Substitutions in a helical minibinder against a bacterial polyketide cyclase/dehydrase/lipid transport protein

The binder covers a largely hydrophobic surface on its target, a bacterial polyketide cyclase/dehydrase/lipid transport protein. A loop rich in leucine and phenylalanine lies between a nonpolar helical segment and a strand that offers a methionine, accessible backbone groups and an adjacent arginine. The binder, 65 residues long, meets this surface with its first and third helices. None of these designs has been made or assayed, and all structures and binding effects are predictions.

Target sequence: MQHIETEILINASPEKVWAILTDFERHPKWNPFIKSIEGEKTVGKQLKVFIQPPNGGGMTFRPEVLVFDASREFRWKGKLLFKGIFDGEHYFRLADAGNGATRFSHGEQFSGFLVALMGGTLEKTKVGFELMNEALKRECEQV

Starting binder sequence: DEEEERERMKEEVKDLLEKLVEAKKDGDGEAMEELMERIMEMMEKADDDDDLANLKRLLKAALNQ

The predicted pose of the binder on its target:
Amino acid sequence: MQHIETEILINASPEKVWAILTDFERHPKWNPFIKSIEGEKTVGKQLKVFIQPPNGGGMTFRPEVLVFDASREFRWKGKLLFKGIFDGEHYFRLADAGNGATRFSHGEQFSGFLVALMGGTLEKTKVGFELMNEALKRECEQV
Amino acid sequence: DEEEERERMKEEVKDLLEKLVEAKKDGDGEAMEELMERIMEMMEKADDDDDLANLKRLLKAALNQ
């Protein structure tokens, strides 16, 4: 089991960061990592997410929403083929950092027997998270 | 039927993946090559299936690392 977590300070309120993060129709305009995301924002519903890291091929996932807690946490879980092969629980967390700012956490918990083969690939995934974090910061801080 | 065949294929892919991980632990490069060929051959028979396409990409990246 491996865990990736990244963090960034965004100079915008948690409510503003949340509004931009969850405006799925605009993701293709600013997000260099999650190229599209569609579906109901409701626990138990399935999303369609297309991820394409820089210089990489795209992958389509259909994860289930686990948490959709306004201005605090958005989380989903997907599996490859069957549970236990390669599973990912992806999350975004927002914490009030004071002075109108947000501490944005972005991570994923990986599990399943294929994780043993994926070490270097997971590091490249972390870079993709960091690129998204910077892009979200820029989007939120625009006037 | 078609749904049963696809489920059976996914189960066979799962079994082959388990053997691939064991072959890597054992350092058995010949077994790894044979298993990878078998898995890739099976995935070529799949239609436009996102799970299998994702798996193919992940395996190529991992084994070329």

Binder helix 1 runs from target L81 and F82 past I85 to F113 and L117. Helix 3 covers the target segment from G57 to R62 and also reaches target L80, L81, F86 and M118. Every substitution is in the binder, and each variant is compared with its parent, the best design up to that point.

Variant E7Y/L17M/D51P alters both helices. In the parent, E7 grazes target F82, L17 rests on target F113, and D51 lies against target L80 and L81 while hydrogen bonding to the L81 backbone. Predicted affinity falls, and the starting design is kept. The variant has no reliable bound model, so its contacts are unknown. Proline cannot reproduce the aspartate's hydrogen bond and may distort helix 3, but its effect cannot be separated from those of the other substitutions.

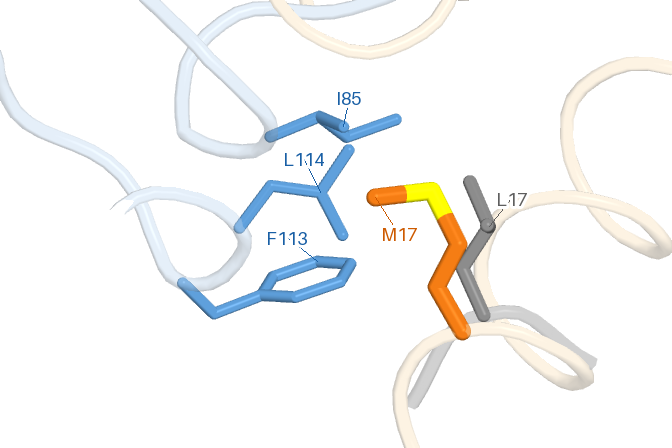
L17M, with the variant laid onto the parent's pose, shows the old side chain in gray, the new one in orange and target I85, F113 and L114 in blue. Throughout, dashed lines are the polar contacts of just the one model drawn; a bond that most other predictions lack is treated as absent in the text.

K24R/D50A changes opposite ends of the interface, where K24 contacts target L117 and D50 touches target T60 and forms a salt bridge with target R62. This variant is predicted to bind worse and is dropped. Its placement on the target is uncertain. Arginine preserves the charge at position 24, whereas alanine cannot form the salt bridge, which makes D50A the more likely cause.

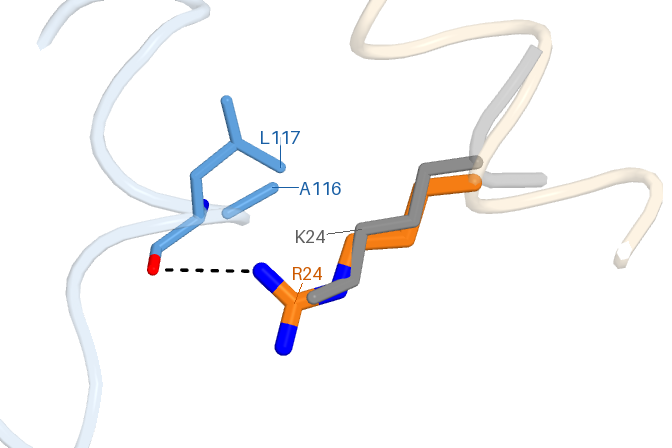
K24R is shown beside target A116 and L117.

In N54F/A61Q, phenylalanine replaces an asparagine that lies on target M59 and hydrogen bonds to the backbone of target T60, and glutamine replaces an alanine in marginal contact with target T121. Predicted affinity is about the same, and the parent stays. No dependable pose emerges. Added nonpolar contact might offset the lost hydrogen bond, or the two substitutions might offset each other.

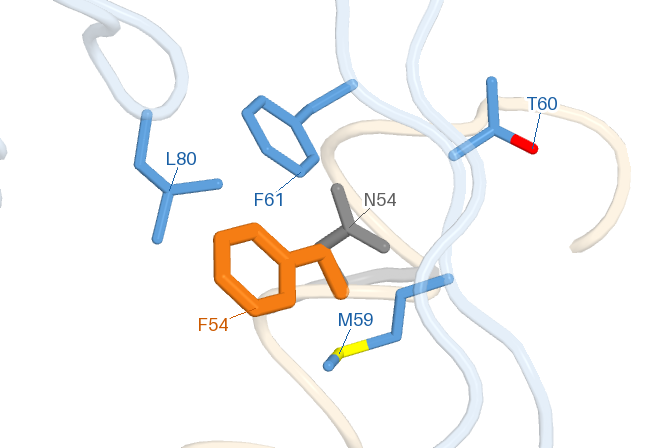
N54F is shown with target M59, T60, F61 and L80.

K14M/L20G/V21L lies entirely within helix 1. The parent's K14 contacts target I85 and F113, L20 contacts target L117, and V21 spans target F113 and L117. The variant is inferior by the score and is set aside, with its bound geometry unresolved. Glycine removes a nonpolar side chain and tends to destabilize helices, so L20G is a plausible cause, although the other changes may contribute.

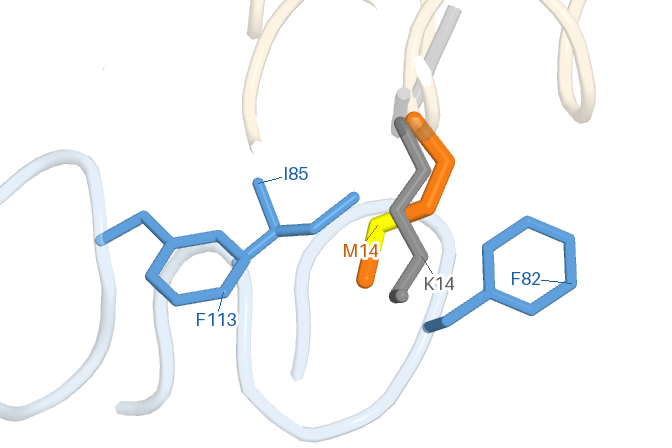
K14M is shown with target F82, I85 and F113.

E18M/A62L places nonpolar side chains where E18 meets target F113 and A62 meets target M118. The variant is roughly level with the parent by the score and is not carried forward. Its contacts cannot be assigned with confidence. Adding hydrophobic groups opposite hydrophobic target residues appears insufficient at this pair of positions.

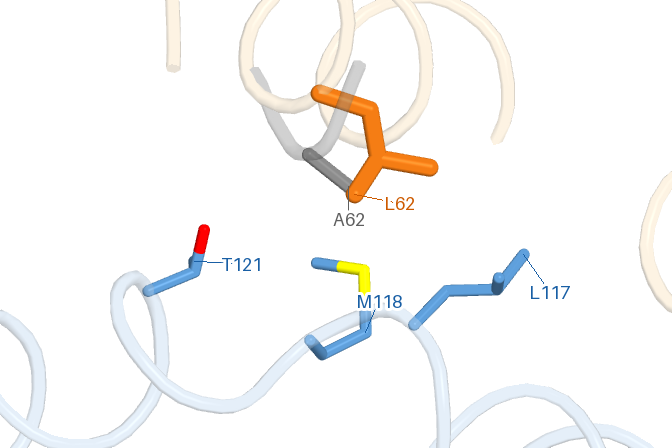
A62L is shown with target L117, M118 and T121.

D50E/N54V/L55V changes three residues of helix 3. In the parent, D50 pairs with target R62 and touches target T60, N54 engages target M59 and the T60 backbone, and L55 sits against target L80. Predicted affinity falls, leaving the parent in place. Without a trustworthy pose, the explanation rests on general chemistry: two adjacent beta-branched valines may weaken the helix, and the longer glutamate may fit the salt bridge less well.

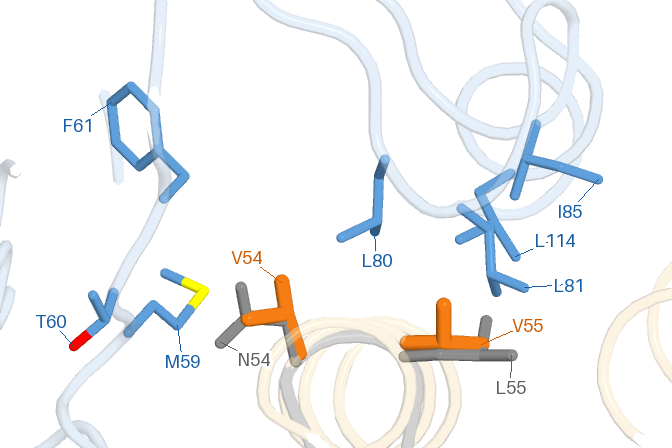
N54V and L55V are shown among target M59, T60, F61, L80, L81, I85 and L114.

K14V/D51W/N54V replaces the lysine on target I85 and F113, the aspartate on target L80 and L81, and the asparagine on target M59. The variant is predicted to bind worse and is discarded. It cannot be positioned reliably. The side chains that hydrogen bond to the target backbone at L81 and T60 are both gone, and a bulky tryptophan and two helical valines may carry costs of their own. No single cause is isolated.

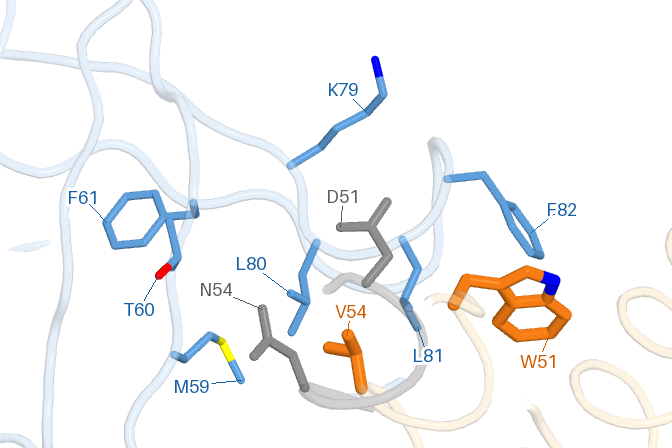
N54V and D51W are shown with target M59, T60, F61, K79, L80, L81 and F82.

E11K/E18K reverses two charges on helix 1, where E11 lies against target F82 and E18 against target F113. Predicted affinity rises, and this variant becomes the parent. Each lysine keeps the aromatic partner of the glutamate it replaces, so the contacts alone do not explain the gain. The longer aliphatic chain and positive charge of lysine may suit a phenylalanine ring better, or the pair may ease repulsion within a very acidic binder.

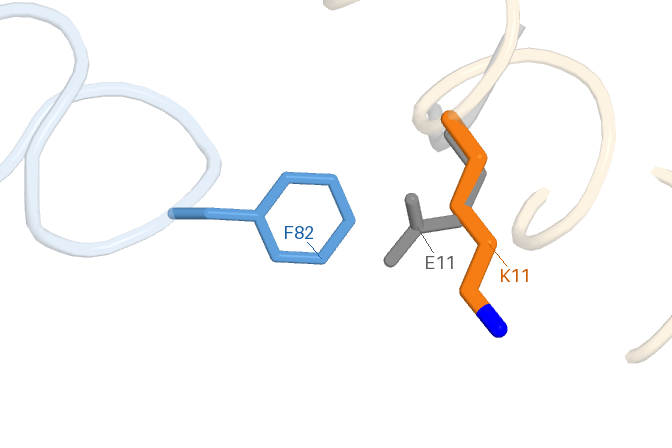
E11K is shown next to target F82.

K18I/N54Y/R57H replaces the new lysine on target F113 and the asparagine on target M59 and T60. It also removes binder R57, which lies along target G57 and M59 and hydrogen bonds to the backbone of target G58. By the score the variant is inferior, and the parent is retained. The modelled complex is too uncertain to interpret. Giving up K18 may undo part of the preceding gain, but the two new rings on helix 3 could also fit poorly.

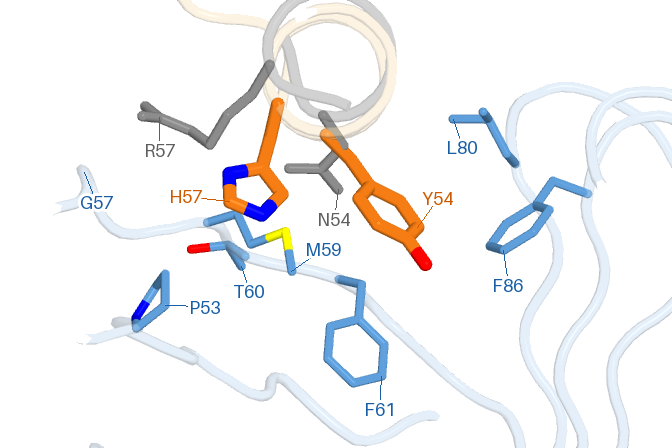
N54Y and R57H are shown with target P53, G57, M59, T60, F61, L80 and F86.

The single substitution L52P removes a helix 3 leucine that contacts target L81. Predicted affinity falls sharply, and the leucine is kept. No credible pose is obtained. Proline lacks the backbone amide hydrogen used in helical hydrogen bonding, so it probably disturbs the segment that presents binder D50 and D51, in addition to removing the leucine's contact.

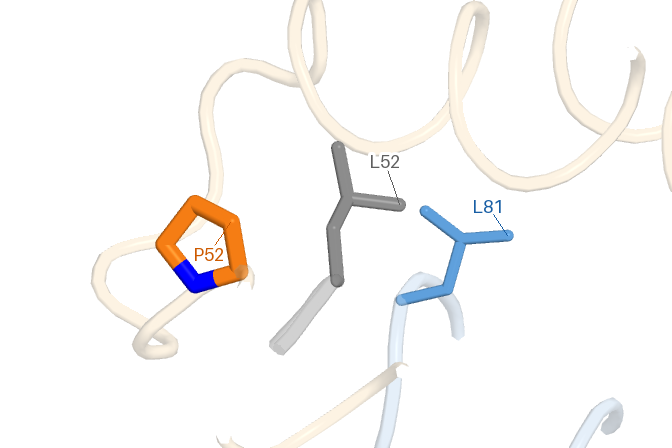
L52P is shown next to target L81.

L17Q/R57L/L59K exchanges two leucines for polar residues and an arginine for leucine. In the parent, L17 contacts target F113 and L114, R57 engages target G57 through M59, and L59 only brushes target L114, L117 and M118. The variant is predicted to bind far worse and is rejected. Its interface is not resolved. Glutamine and lysine probably suit this nonpolar patch poorly, and the lost leucines may also support the binder's own core.

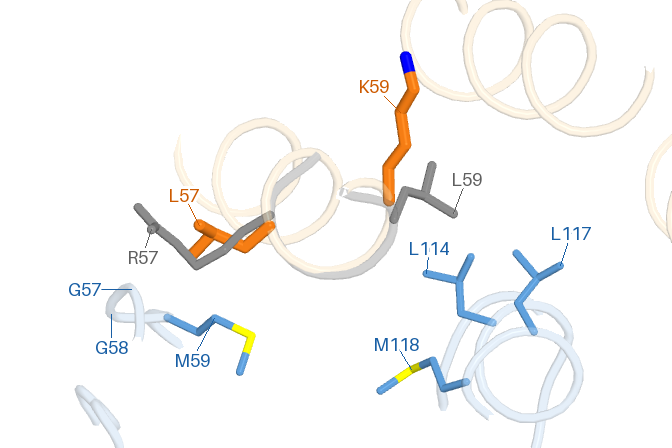
R57L and L59K are shown with target G57, G58, M59, L114, L117 and M118.

R57V changes only the arginine that contacts target G57 and M59 and bonds to the target G58 backbone. The variant is superior by the score and becomes the parent. Valine retains the contacts with target G57 and M59 but makes no hydrogen bond, so that bond appears dispensable. A compact nonpolar group may cover this spot at a lower cost in flexibility and desolvation than arginine. The result also shows that helix 3 can accept a valine at some positions.

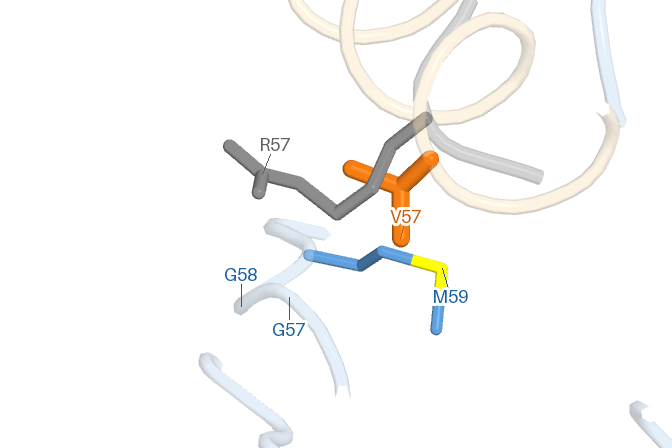
R57V is shown with target G57, G58 and M59.

D1S/N54A combines a change at the N terminus, which has no persistent target contact, with replacement of the asparagine on target M59 and the T60 backbone. Predicted affinity rises, and both substitutions are carried forward. S1 likewise has no stable partner. A54 loses the hydrogen bond but touches target F61 as well as M59, and binder D51 regains the contact with target L80 seen in the starting design. A small side chain that favors helices may let helix 3 settle closer. The contacts point to N54A, although D1S is not excluded.

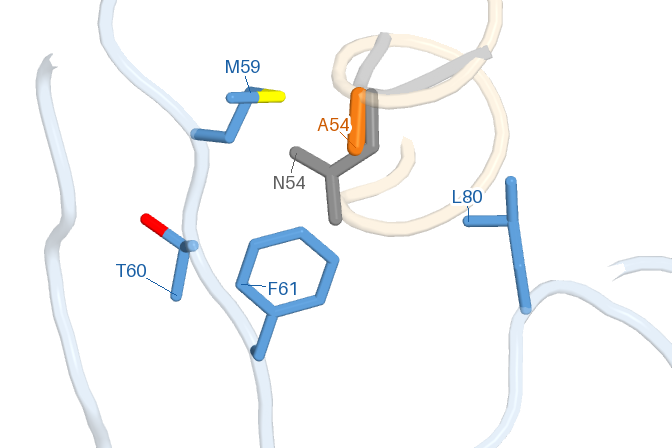
N54A is shown with target M59, T60, F61 and L80.

E7Y/K14E/A62R alters both helices. In the current parent, E7 rests on target F82, K14 on target F82, I85 and F113, and A62 on target M118. The variant is predicted to bind better and takes over as the parent. Y7 and E14 keep the same partners, while binder R62 retains target M118 and adds a hydrogen bond to the backbone of target L117. That bond and aromatic contact between binder Y7 and target F82 are plausible contributors, and E14 may pair along its helix with binder K10, K11 or K18. None is tested alone, and the earlier fall with E7Y/L17M/D51P shows that tyrosine here does not ensure a gain.

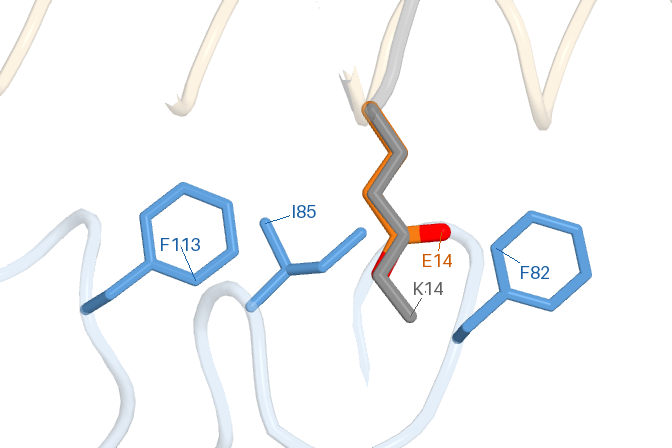
K14E is shown with target F82, I85 and F113.

D26R reverses the charge of a helix 1 residue that makes no lasting contact with the target. Predicted affinity is essentially unchanged, and the parent stays. The arginine also finds no steady partner, consistent with a position outside the interface.

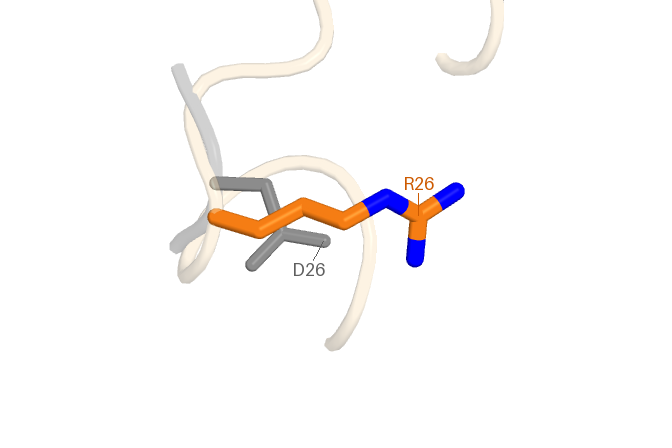
D26R is shown with no target residue near enough to be drawn.

D50G/D51N removes two adjacent negative charges. D50 contacts target T60 and forms the salt bridge with target R62, while D51 lies on target L80 and L81 and bonds to the L81 backbone. The variant is far inferior by the score and is not kept. No bound arrangement can be trusted. Glycine cannot form the salt bridge and may loosen the helix, and asparagine may be a weaker partner for the target backbone, but their separate shares are unknown.

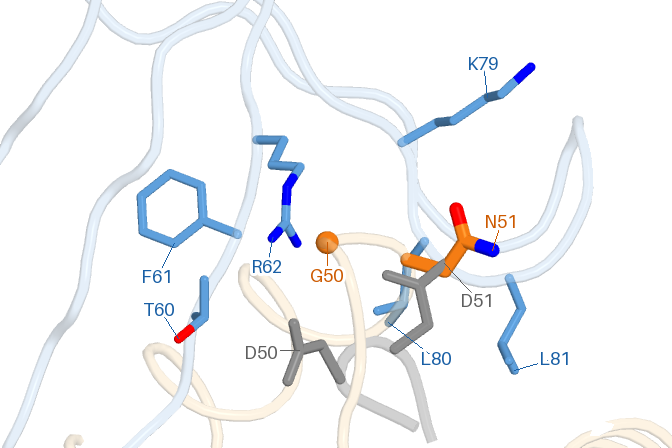
D50G and D51N are shown with target T60, F61, R62, K79, L80 and L81.

The best design overall carries D1S/E7Y/E11K/K14E/E18K/N54A/R57V/A62R. It is predicted to bind far better than the starting design, and its interface is modelled with confidence.

Final binder sequence: SEEEERYRMKKEVEDLLKKLVEAKKDGDGEAMEELMERIMEMMEKADDDDDLAALKVLLKARLNQ

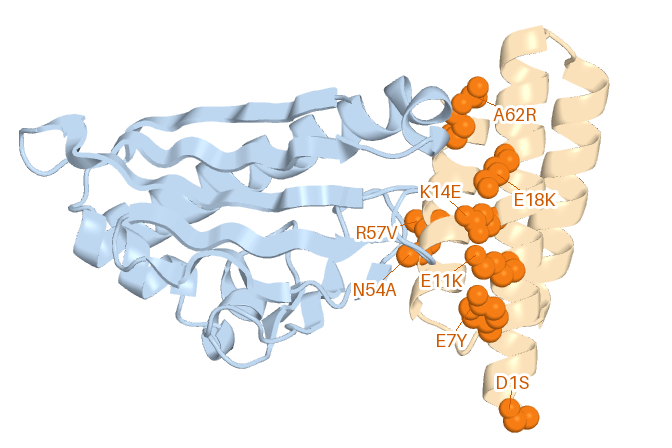
The final complex is shown with the target in pale blue, the binder in pale orange and the side chains that differ from the start as orange spheres.

The predictions favor a binder with a nonpolar center on two intact helices. On helix 1, L17, L20 and V21 cover target F113, L114 and L117. On helix 3, L52, L55 and L58 cover target L80, L81, M59 and F86. Beside target M59, compact nonpolar residues, A54 and V57, are preferred to the original hydrogen-bonding ones. Around this center, aromatic or long charged side chains lie against exposed hydrophobic groups: binder Y7, K10, K11 and E14 on target F82, binder K18 on target F113, and binder K24 on target L117.

The predictions also favor polar anchors at both ends of helix 3, with binder D50 paired to target R62, binder D51 bonded to the target L81 backbone, and binder R62 bonded to the target L117 backbone. They disfavor proline early in helix 3, glycine at helical contact positions, polar replacements for binder L17 and L59, and loss of the two aspartates. Among the interface substitutions, only L52P and R57V are tested singly, so the other preferences are inferred from combined changes and modelled contacts.